The target is the REP element-mobilizing transposase RayT from Bacillaceae, or possibly one domain of it.

Target sequence: MPRQERIWFPGLTYRIEAKGIRNSQLFYDEKDYSHYIYLLTKIKADCGFDLHAYCLLPNKIDLLIETFKTDLSTLMHRLQTNYAMYFNRRHQLHGHVFQGRYLSEPIKDETHFFESSQYIHLTPLREKNVNRLLHYRWSSARDYLSPQPEEEPLHPLLTLDRTLQLFPSPKHQHFEEFLFNFMREEIL

The starting design, a 64-residue minibinder: MSEEEIKSFIRIYRILAKLLKRRVKRARERGNEELAESYLEQYKYTRRFLRELEREYREIKASQ

Modelled complex:
């Protein structure tokens, strides 16, 4: 049977995981986290990707990225190269910062998208970085779970609408219910 | 509950049911029957609630 060709065009969405070399830390302090977020924001302005979720942990990075005019490999190369140069210079280190290439998983359908969002946002609880998601500064969970004022400025990095359009008002409360519905591991 | 709210919850609960079903399968593949049973109970509840939402939606449409 002939191989079925999908029409490939801008708009594919990916789950991305990047890790520090030999499981080393990618972020030592707030400046390191902030610089990575700055690079993401700057590259978004240049390349036009949408970021639907992120989580930055001491030794790994999870992203849910939708690409448009610039392919994933190009934007990720810029991101990792610039972050590695910053990190090595700041910490007086040499060599590779990241463990090989990032892992990428194309998002297949709506269920896969929401599963990926849930997984990324729950990681700080799962790995015990915090006891409450609102306490973890380096993920998009805070932006989804916080009530938004009526005079909402556009978020410079995050695109919340693709996720939140599924949920009835109040959207943040229903998103929270969705996130935690599956983490109930007690039968008692 | 408005028609639009019910439609949104139906979509949410369909997604949740699919995720729970995948978790049951994965837990069984790893030999963790206790976890699989927990997910299966959640799945059954989710499916029951989804059926109630779908019935309520049909009743609203029939009354319009």
């Amino acid at each position: 049977m002939p191989r079925q060709e999908r029409i490939w065009f801008p708009g594919l969405t990916y789950r991305i995981e990047a890790k520090g070399i030999r499981n080393s830390q990618l972020f030592y302090d707030e400046k390191d986290y902030s610089h990575y977020i700055y690079l993401l924001t700057k590259i978004k302005a240049d390349c036009g990707f949408d970021l639907h979720a992120y989580c930055l942990l001491p030794n790994k990075i999870d992203l849910l990225i939708e690409t448009f005019k610039t392919d994933l490999s190009t934007l990720m190369h810029r991101l990792q190269t610039n972050y590695a140069m910053y990190f090595n210079r700041r910490h007086q280190l040499h060599g590779h910062v990241f463990q090989g290439r990032y892992l990428s998983e194309p998002i297949k359908d709506e269920t896969h998208f929401f599963e990926s969002s849930q997984y990324i946002h729950l990681t700080p609880l799962r790995e015990k970085n915090v006891n409450r998601l609102l306490h973890y500064r380096w993920s998009s969970a805070r932006d989804y779970l916080s009530p938004q004022p009526e005079e909402e400025p556009l978020h410079p990095l995050l695109t919340l609408d693709r996720t939140l359009q599924l949920f009835p008002s109040p959207k943040h409360q229903h998103f929270e219910e969705f996130l935690f519905n599956f983490m109930r591991e007690e039968i008692l | 509950m408005s028609e639009e709210e019910i439609k949104s919850f139906i979509r949410i609960y369909r997604i949740l049911a699919k995720l729970l079903k995948r978790r049951v399968k994965r837990a069984r593949e790893r030999g963790n029957e206790e976890l699989a049973e927990s997910y299966l109970e959640q799945y059954k509840y989710t499916r029951r609630f989804l059926r109630e939402l779908e019935r309520e939606y049909r009743e609203i449409k029939a009354s319009q």

The site is mostly helical. It combines the target's aromatic Phe114, Phe178 and Phe182 with the charged Glu110, Glu115, Arg184 and Glu185, and includes a loop carrying Phe167 and Pro168. Below, residues numbered above 100 belong to the target, and the rest to the binder.

All structures, and all judgments of whether binding rises, falls or holds, are computed rather than measured. Each design is built from and compared with the incumbent, the best so far. At first this is the starting design, which has no reliable pose on the target.

Is the predicted effect of Phe9→Lys/Ile15→Asn on affinity enhancing, neutral or detrimental?

Result: Detrimental. Two hydrophobic side chains in the binder's first helix become polar. Neither version is placed reliably, so contacts cannot explain the decline. The starting design stays.

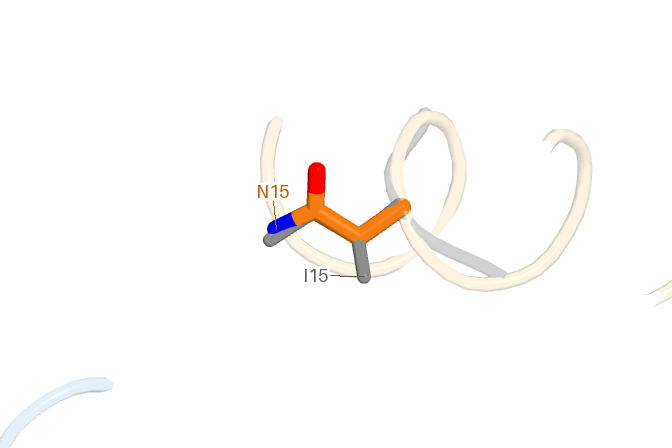
Ile15→Asn, with the old binder laid onto the new pose: the old side chain is gray and the new orange, while target residues, blue in other close-ups, are too distant to draw. Here and below, any dashes link polar atoms that lie close in one sampled model; the discussion ignores those that don't recur across predictions.

Does Phe9→Trp/Gln42→Lys affect how the binder binds the target?

Result: It seems to: predicted binding improves. A credible pose appears, with Trp9 lying against target Pro168 and His174. Lys42, in the second helix, forms a salt bridge with Glu185 and a hydrogen bond to the Asn181 backbone, despite the like charge of nearby Arg184. The broader ring, the new charge or both may help. This design becomes the incumbent.

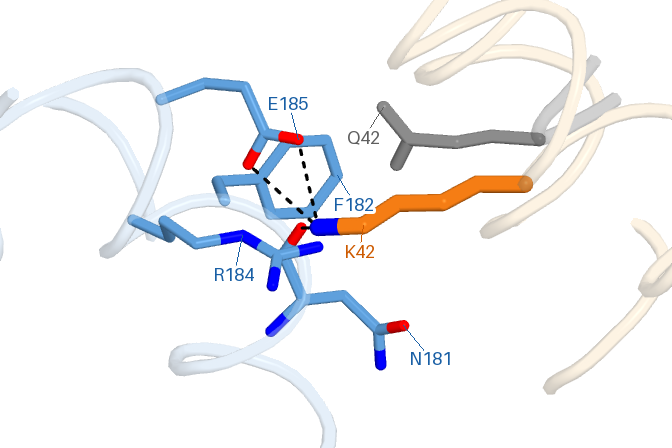
Gln42→Lys, with target Asn181, Phe182, Arg184 and Glu185.

What would you expect Arg22→Tyr to do to the strength of binding?

Result: Probably weaken it greatly. Arg22, in the first helix, pairs with target Glu115, and with tyrosine there the binder loses its defined pose. A neutral ring cannot form that salt bridge and may also fit poorly. The incumbent stands.

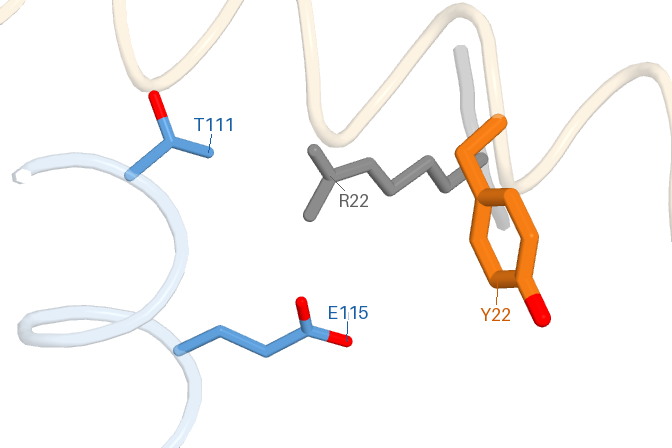
Arg22→Tyr, with target Thr111 and Glu115.

How would you classify the effect of Leu20→Met/Arg26→Asp on modelled affinity?

Result: Neutral. In the first helix, Met20 rests on target Phe182 as leucine does, while Asp26 gives up a salt bridge with Glu115 and only grazes Arg184. Binder Arg23 gains contacts with Arg184 and the Phe182 backbone, but Ile15, Leu16 and Leu19 each lose some packing. The bridge from position 26 appears dispensable here. Neither replacement is kept.

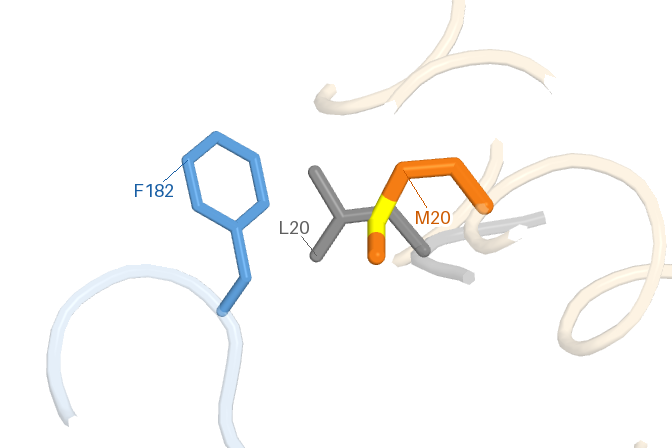
Leu20→Met, with target Phe182.

Does Arg11→Glu/Arg26→Ile make a difference to binding?

Result: It seems to: predicted binding weakens sharply. No dependable pose remains. In the incumbent, Arg11 pairs with target Glu110 and leans on Leu166, while Arg26 pairs with Glu115. Since position 26 tolerates aspartate, the likelier problem is a negative charge at 11 facing Glu110. Both replacements are dropped.

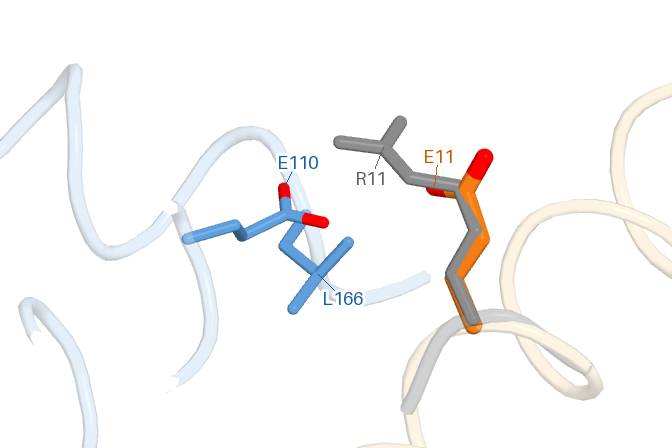
Arg11→Glu laid onto the earlier design's pose, with target Glu110 and Leu166.

What, if anything, is Glu5→Phe/Leu35→Phe expected to do to binding?

Result: Probably weaken it severely. Glu5 only brushes target Pro168, and Leu35, in the second helix, sits against Glu185. With phenylalanines at both, the binder cannot be placed reliably. Added bulk may be responsible, though the contacts do not show where. The incumbent is unchanged.

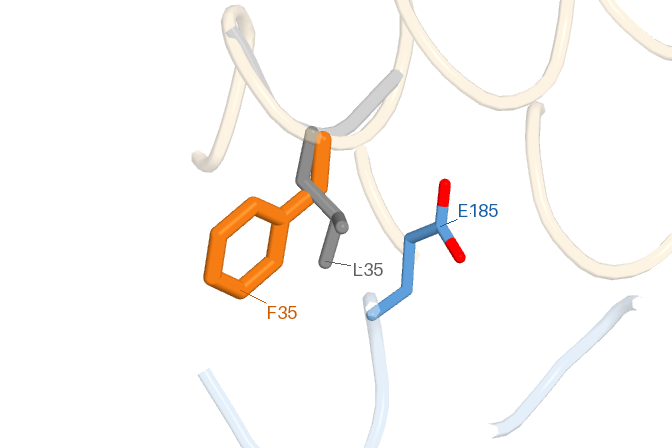
Leu35→Phe laid onto the earlier design's pose, with target Glu185.

Is Ser8→Asp/Leu35→Met enhancing, neutral or detrimental for computed affinity?

Result: Strongly detrimental. The pose becomes uncertain. The small Ser8 nestles against target Pro168, where a charged group may be hard to accommodate. However, Leu35 and its contact with Glu185 are disturbed again, so either replacement could be responsible. Neither is retained.

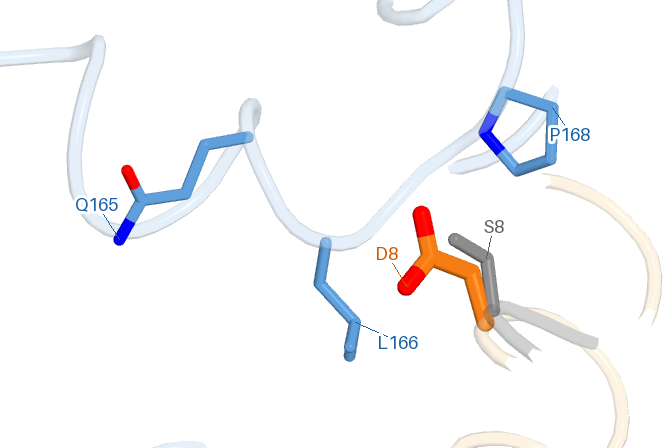
Ser8→Asp laid onto the earlier design's pose, with target Gln165, Leu166 and Pro168.

Does Leu16→Trp/Tyr39→Asn alter binding to the target?

Result: It seems to: modelled binding is much weaker. In the incumbent, Leu16 touches target Asn181 and Phe182, and Tyr39 reaches Glu185 from the second helix. The new design has no trustworthy pose, perhaps because tryptophan crowds one spot or asparagine underfills the other. It is set aside.

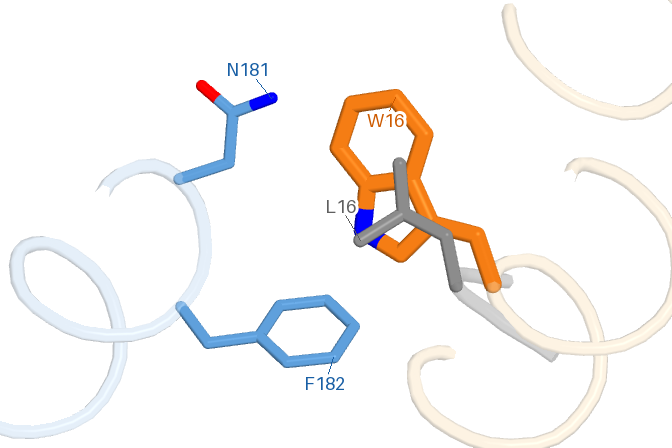
Leu16→Trp, with target Asn181 and Phe182.

What would you expect Leu19→Phe/Ser38→Asn to do to binding strength?

Result: Probably weaken it. Phe19, in the first helix, keeps leucine's contacts with target Thr111, Glu115 and Phe178, but trades Phe182 for Phe114 and Gln118. Asn38 loses serine's hydrogen bond to Glu185. Leu35 also leaves Glu185, and Lys42 loses its bond to Asn181, suggesting that the second helix loosens its hold. The incumbent remains.

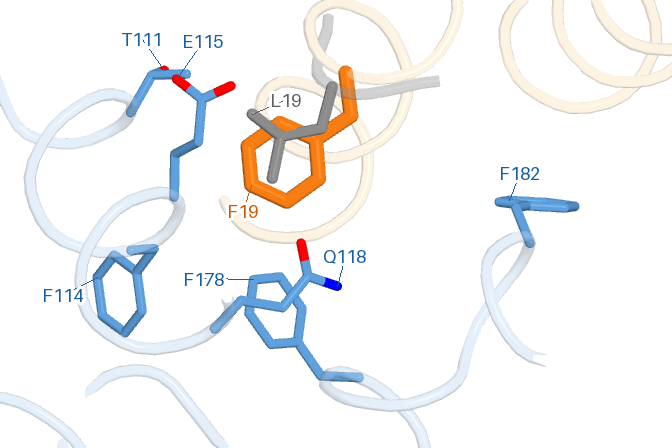
Leu19→Phe, with target Thr111, Phe114, Glu115, Gln118, Phe178 and Phe182.

How would you classify the predicted effect of Ser8→Arg/Arg11→Val on affinity?

Result: Highly detrimental. No convincing pose is found. Valine cannot reproduce Arg11's salt bridge with target Glu110, and a long arginine may not fit where Ser8 meets Pro168. The two effects cannot be separated, and the pair is discarded.

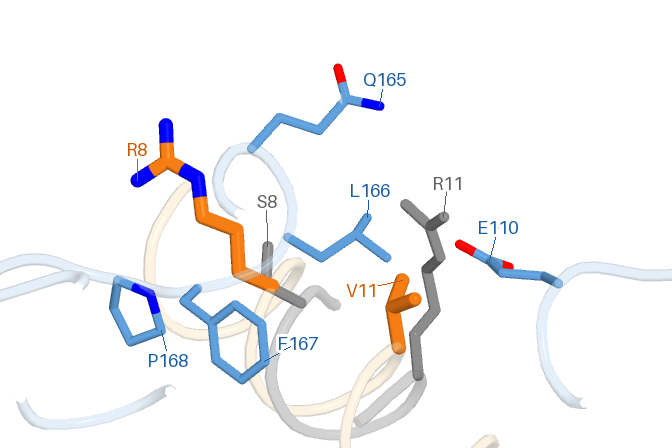
Ser8→Arg/Arg11→Val, with target Glu110, Gln165, Leu166, Phe167 and Pro168.

Does Arg11→Tyr/Arg22→His affect binding?

Result: It seems to: computed binding falls steeply. The binder has no settled position. The arginines pair with target Glu110 and Glu115, and largely uncharged rings are probably poor partners for these acids. The incumbent keeps both arginines.

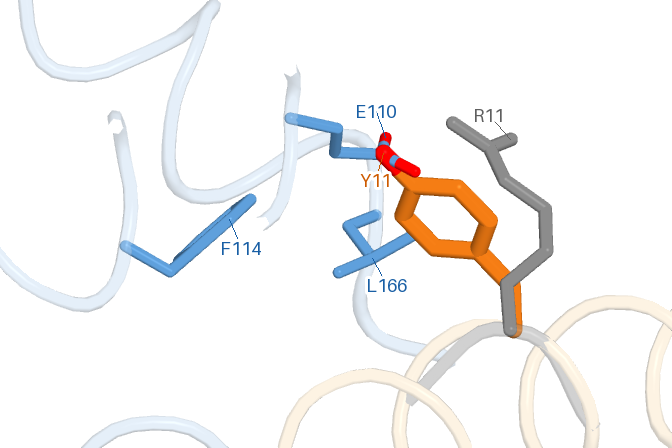
Arg11→Tyr laid onto the earlier design's pose, with target Glu110, Phe114 and Leu166.

What is Leu16→Ser/Arg23→Phe expected to do to the strength of binding?

Result: Probably strengthen it greatly. Arg23, in the first helix, touches target Phe182, hydrogen-bonds to Gln118 and pairs with Glu186. Phe23 gives up the polar links and lies against Gln118 and Phe182, suggesting that this patch prefers an aromatic partner. Ser16 merely skims Phe178, Asn181 and Phe182, and may leave more room than leucine. Either could drive the gain, and both enter the new incumbent.

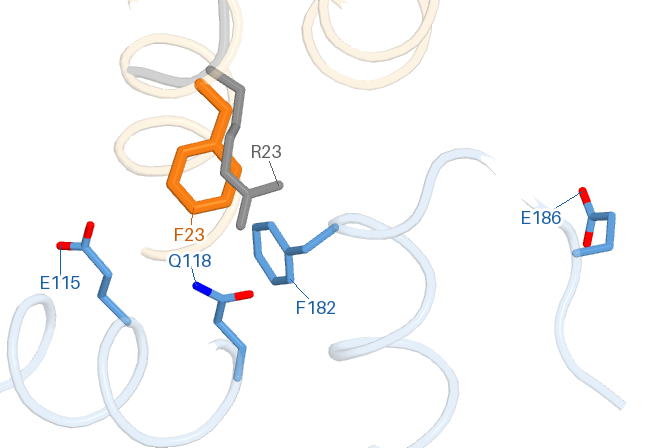
Arg23→Phe, with target Glu115, Gln118, Phe182 and Glu186.

Is Arg22→Asn/Glu34→Asp predicted to be enhancing, neutral or detrimental for affinity?

Result: Detrimental. Arg22 pairs with target Glu115, and Glu34, in the second helix, with Arg184. Neither shorter side chain keeps a lasting contact, and Phe23 slips off Gln118. Aspartate preserves the charge at 34 but apparently lacks the reach. The incumbent holds.

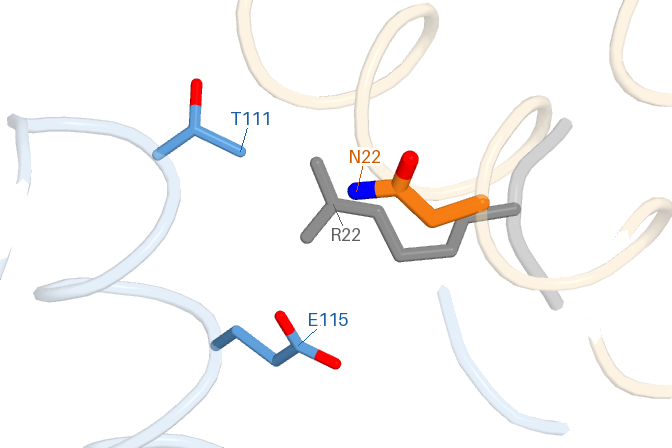
Arg22→Asn, with target Thr111 and Glu115.

Does Trp9→Phe/Phe23→Arg change how the binder binds?

Result: It seems to: predicted binding weakens greatly. Both positions revert to their starting residues. Phe9 still meets target Pro168 and His174, while Arg23 touches Phe182 and recovers its links to Gln118 and Glu186. The contacts alone do not explain the drop, though the loss of aromatic surface might. Trp9 and Phe23 stay.

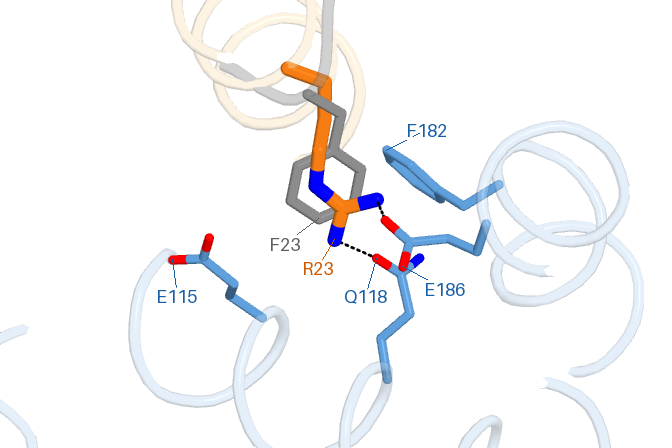
Phe23→Arg, with target Glu115, Gln118, Phe182 and Glu186.

What would you expect Tyr39→Phe to do to binding, if anything?

Result: Probably strengthen it. In the incumbent, Tyr39 now rests on target Phe182 and hydrogen-bonds to its backbone. Phenylalanine keeps the packing without the hydroxyl, which may cost more to remove from water than its bond repays. This design becomes the incumbent.

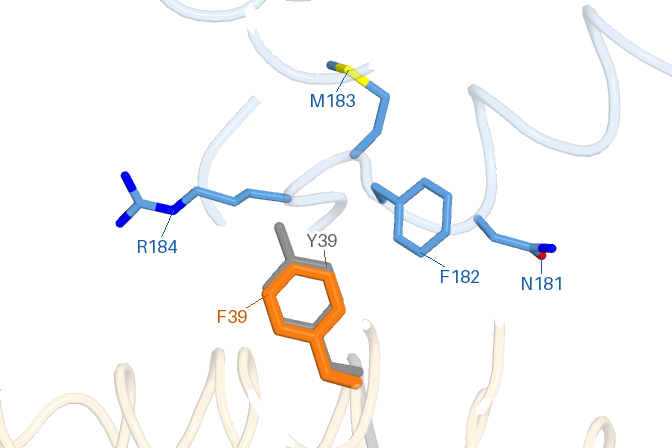
Tyr39→Phe, with target Asn181, Phe182, Met183 and Arg184.

How would you classify the effect of Trp9→Glu/Glu34→Lys on computed affinity?

Result: Strongly detrimental. The pose is no longer dependable. Glu34 has no lasting contact in this incumbent, so suspicion falls on exchanging the ring against target Pro168 and His174 for a charged group, although Lys34 could also repel Arg184. Neither is carried forward.

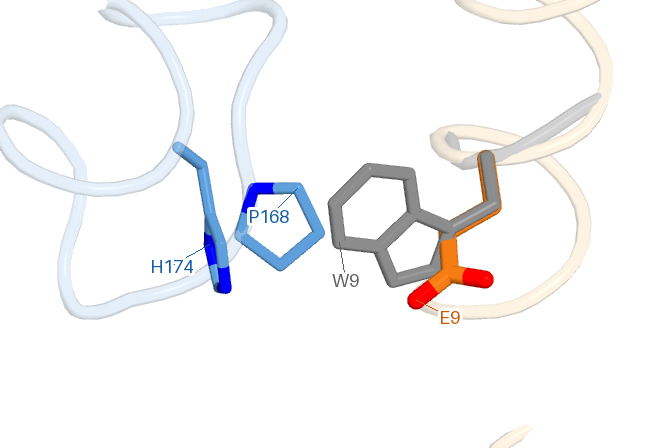
Trp9→Glu laid onto the earlier design's pose, with target Pro168 and His174.

Does Ile15→Lys/Arg26→Asn influence binding?

Result: It seems to: modelled binding is far weaker. No reliable pose survives. Ile15 sits against target Glu110, Phe114 and Phe178, a largely aromatic setting where burying lysine is probably costly. Arg26's bridge to Glu115 also goes, though its loss is tolerated in an earlier design. The incumbent stays.

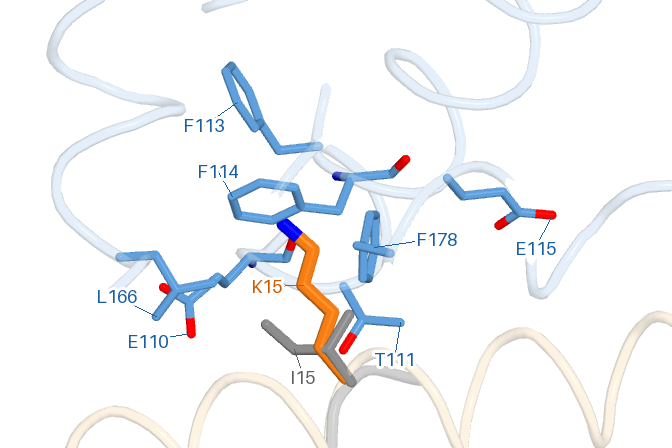
Ile15→Lys laid onto the earlier design's pose, with target residues including Glu110, Phe114 and Phe178.

What is Leu19→Ile/Asn32→Asp expected to do to binding strength?

Result: Probably strengthen it. Ile19 keeps target Glu115 and Phe182 and exchanges Thr111 for the more hydrophobic Phe114. In the binder's loop, where Asn32 has no lasting partner, Asp32 forms a salt bridge with Arg184. Lys42 gains packing against Glu185, while Phe23 leaves Gln118. Either replacement could account for the gain, and both are kept.

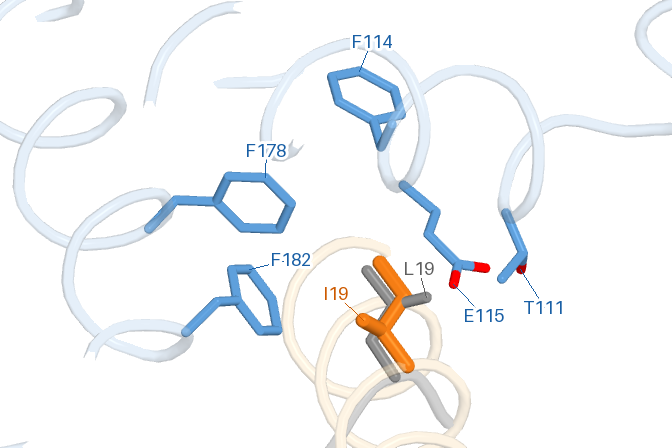
Leu19→Ile, with target Thr111, Phe114, Glu115, Phe178 and Phe182.

Which design is best overall?

The last incumbent, carrying Phe9→Trp/Leu16→Ser/Leu19→Ile/Arg23→Phe/Asn32→Asp/Tyr39→Phe/Gln42→Lys. It is predicted to bind far better than the starting design, and its interface is modelled with confidence.

Final sequence: MSEEEIKSWIRIYRISAKILKRFVKRARERGDEELAESFLEKYKYTRRFLRELEREYREIKASQ

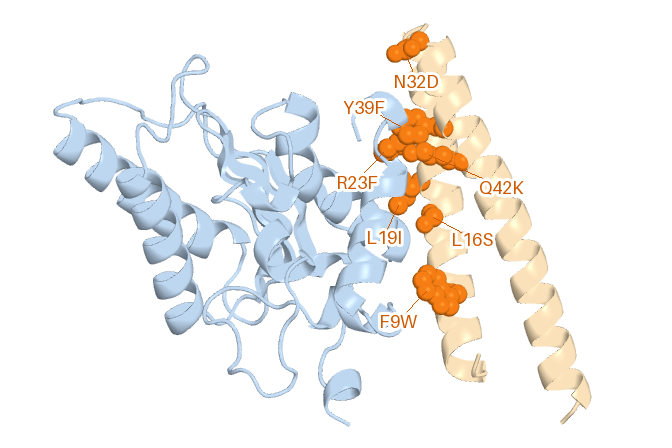
The final complex, with the target pale blue, the binder pale orange and side chains that differ from the start as orange spheres.

What does this target want from a binder?

The predictions favor a hydrophobic center: binder Ile15 and Ile19 against target Phe114 and its aromatic neighbors, and Leu20, Phe23 and Phe39 around Phe182, with a small serine at 16. At target Pro168, they favor a small residue at 8 beside a broad ring at 9.

Around that center they favor complementary charges: binder Arg11 for target Glu110, Arg22 for Glu115 and Asp32 for Arg184, with Lys42 bonding to the backbone of Asn181 and Met183. Position 26 looks more forgiving.

They argue against charge at 8, 9 or 15, losing the arginines at 11 or 22, extra bulk at 16, 19 or 35, and polar groups at 23 or 39, even ones that form hydrogen bonds. Only Arg22→Tyr and Tyr39→Phe are tested alone, so the other preferences are inferred from paired replacements.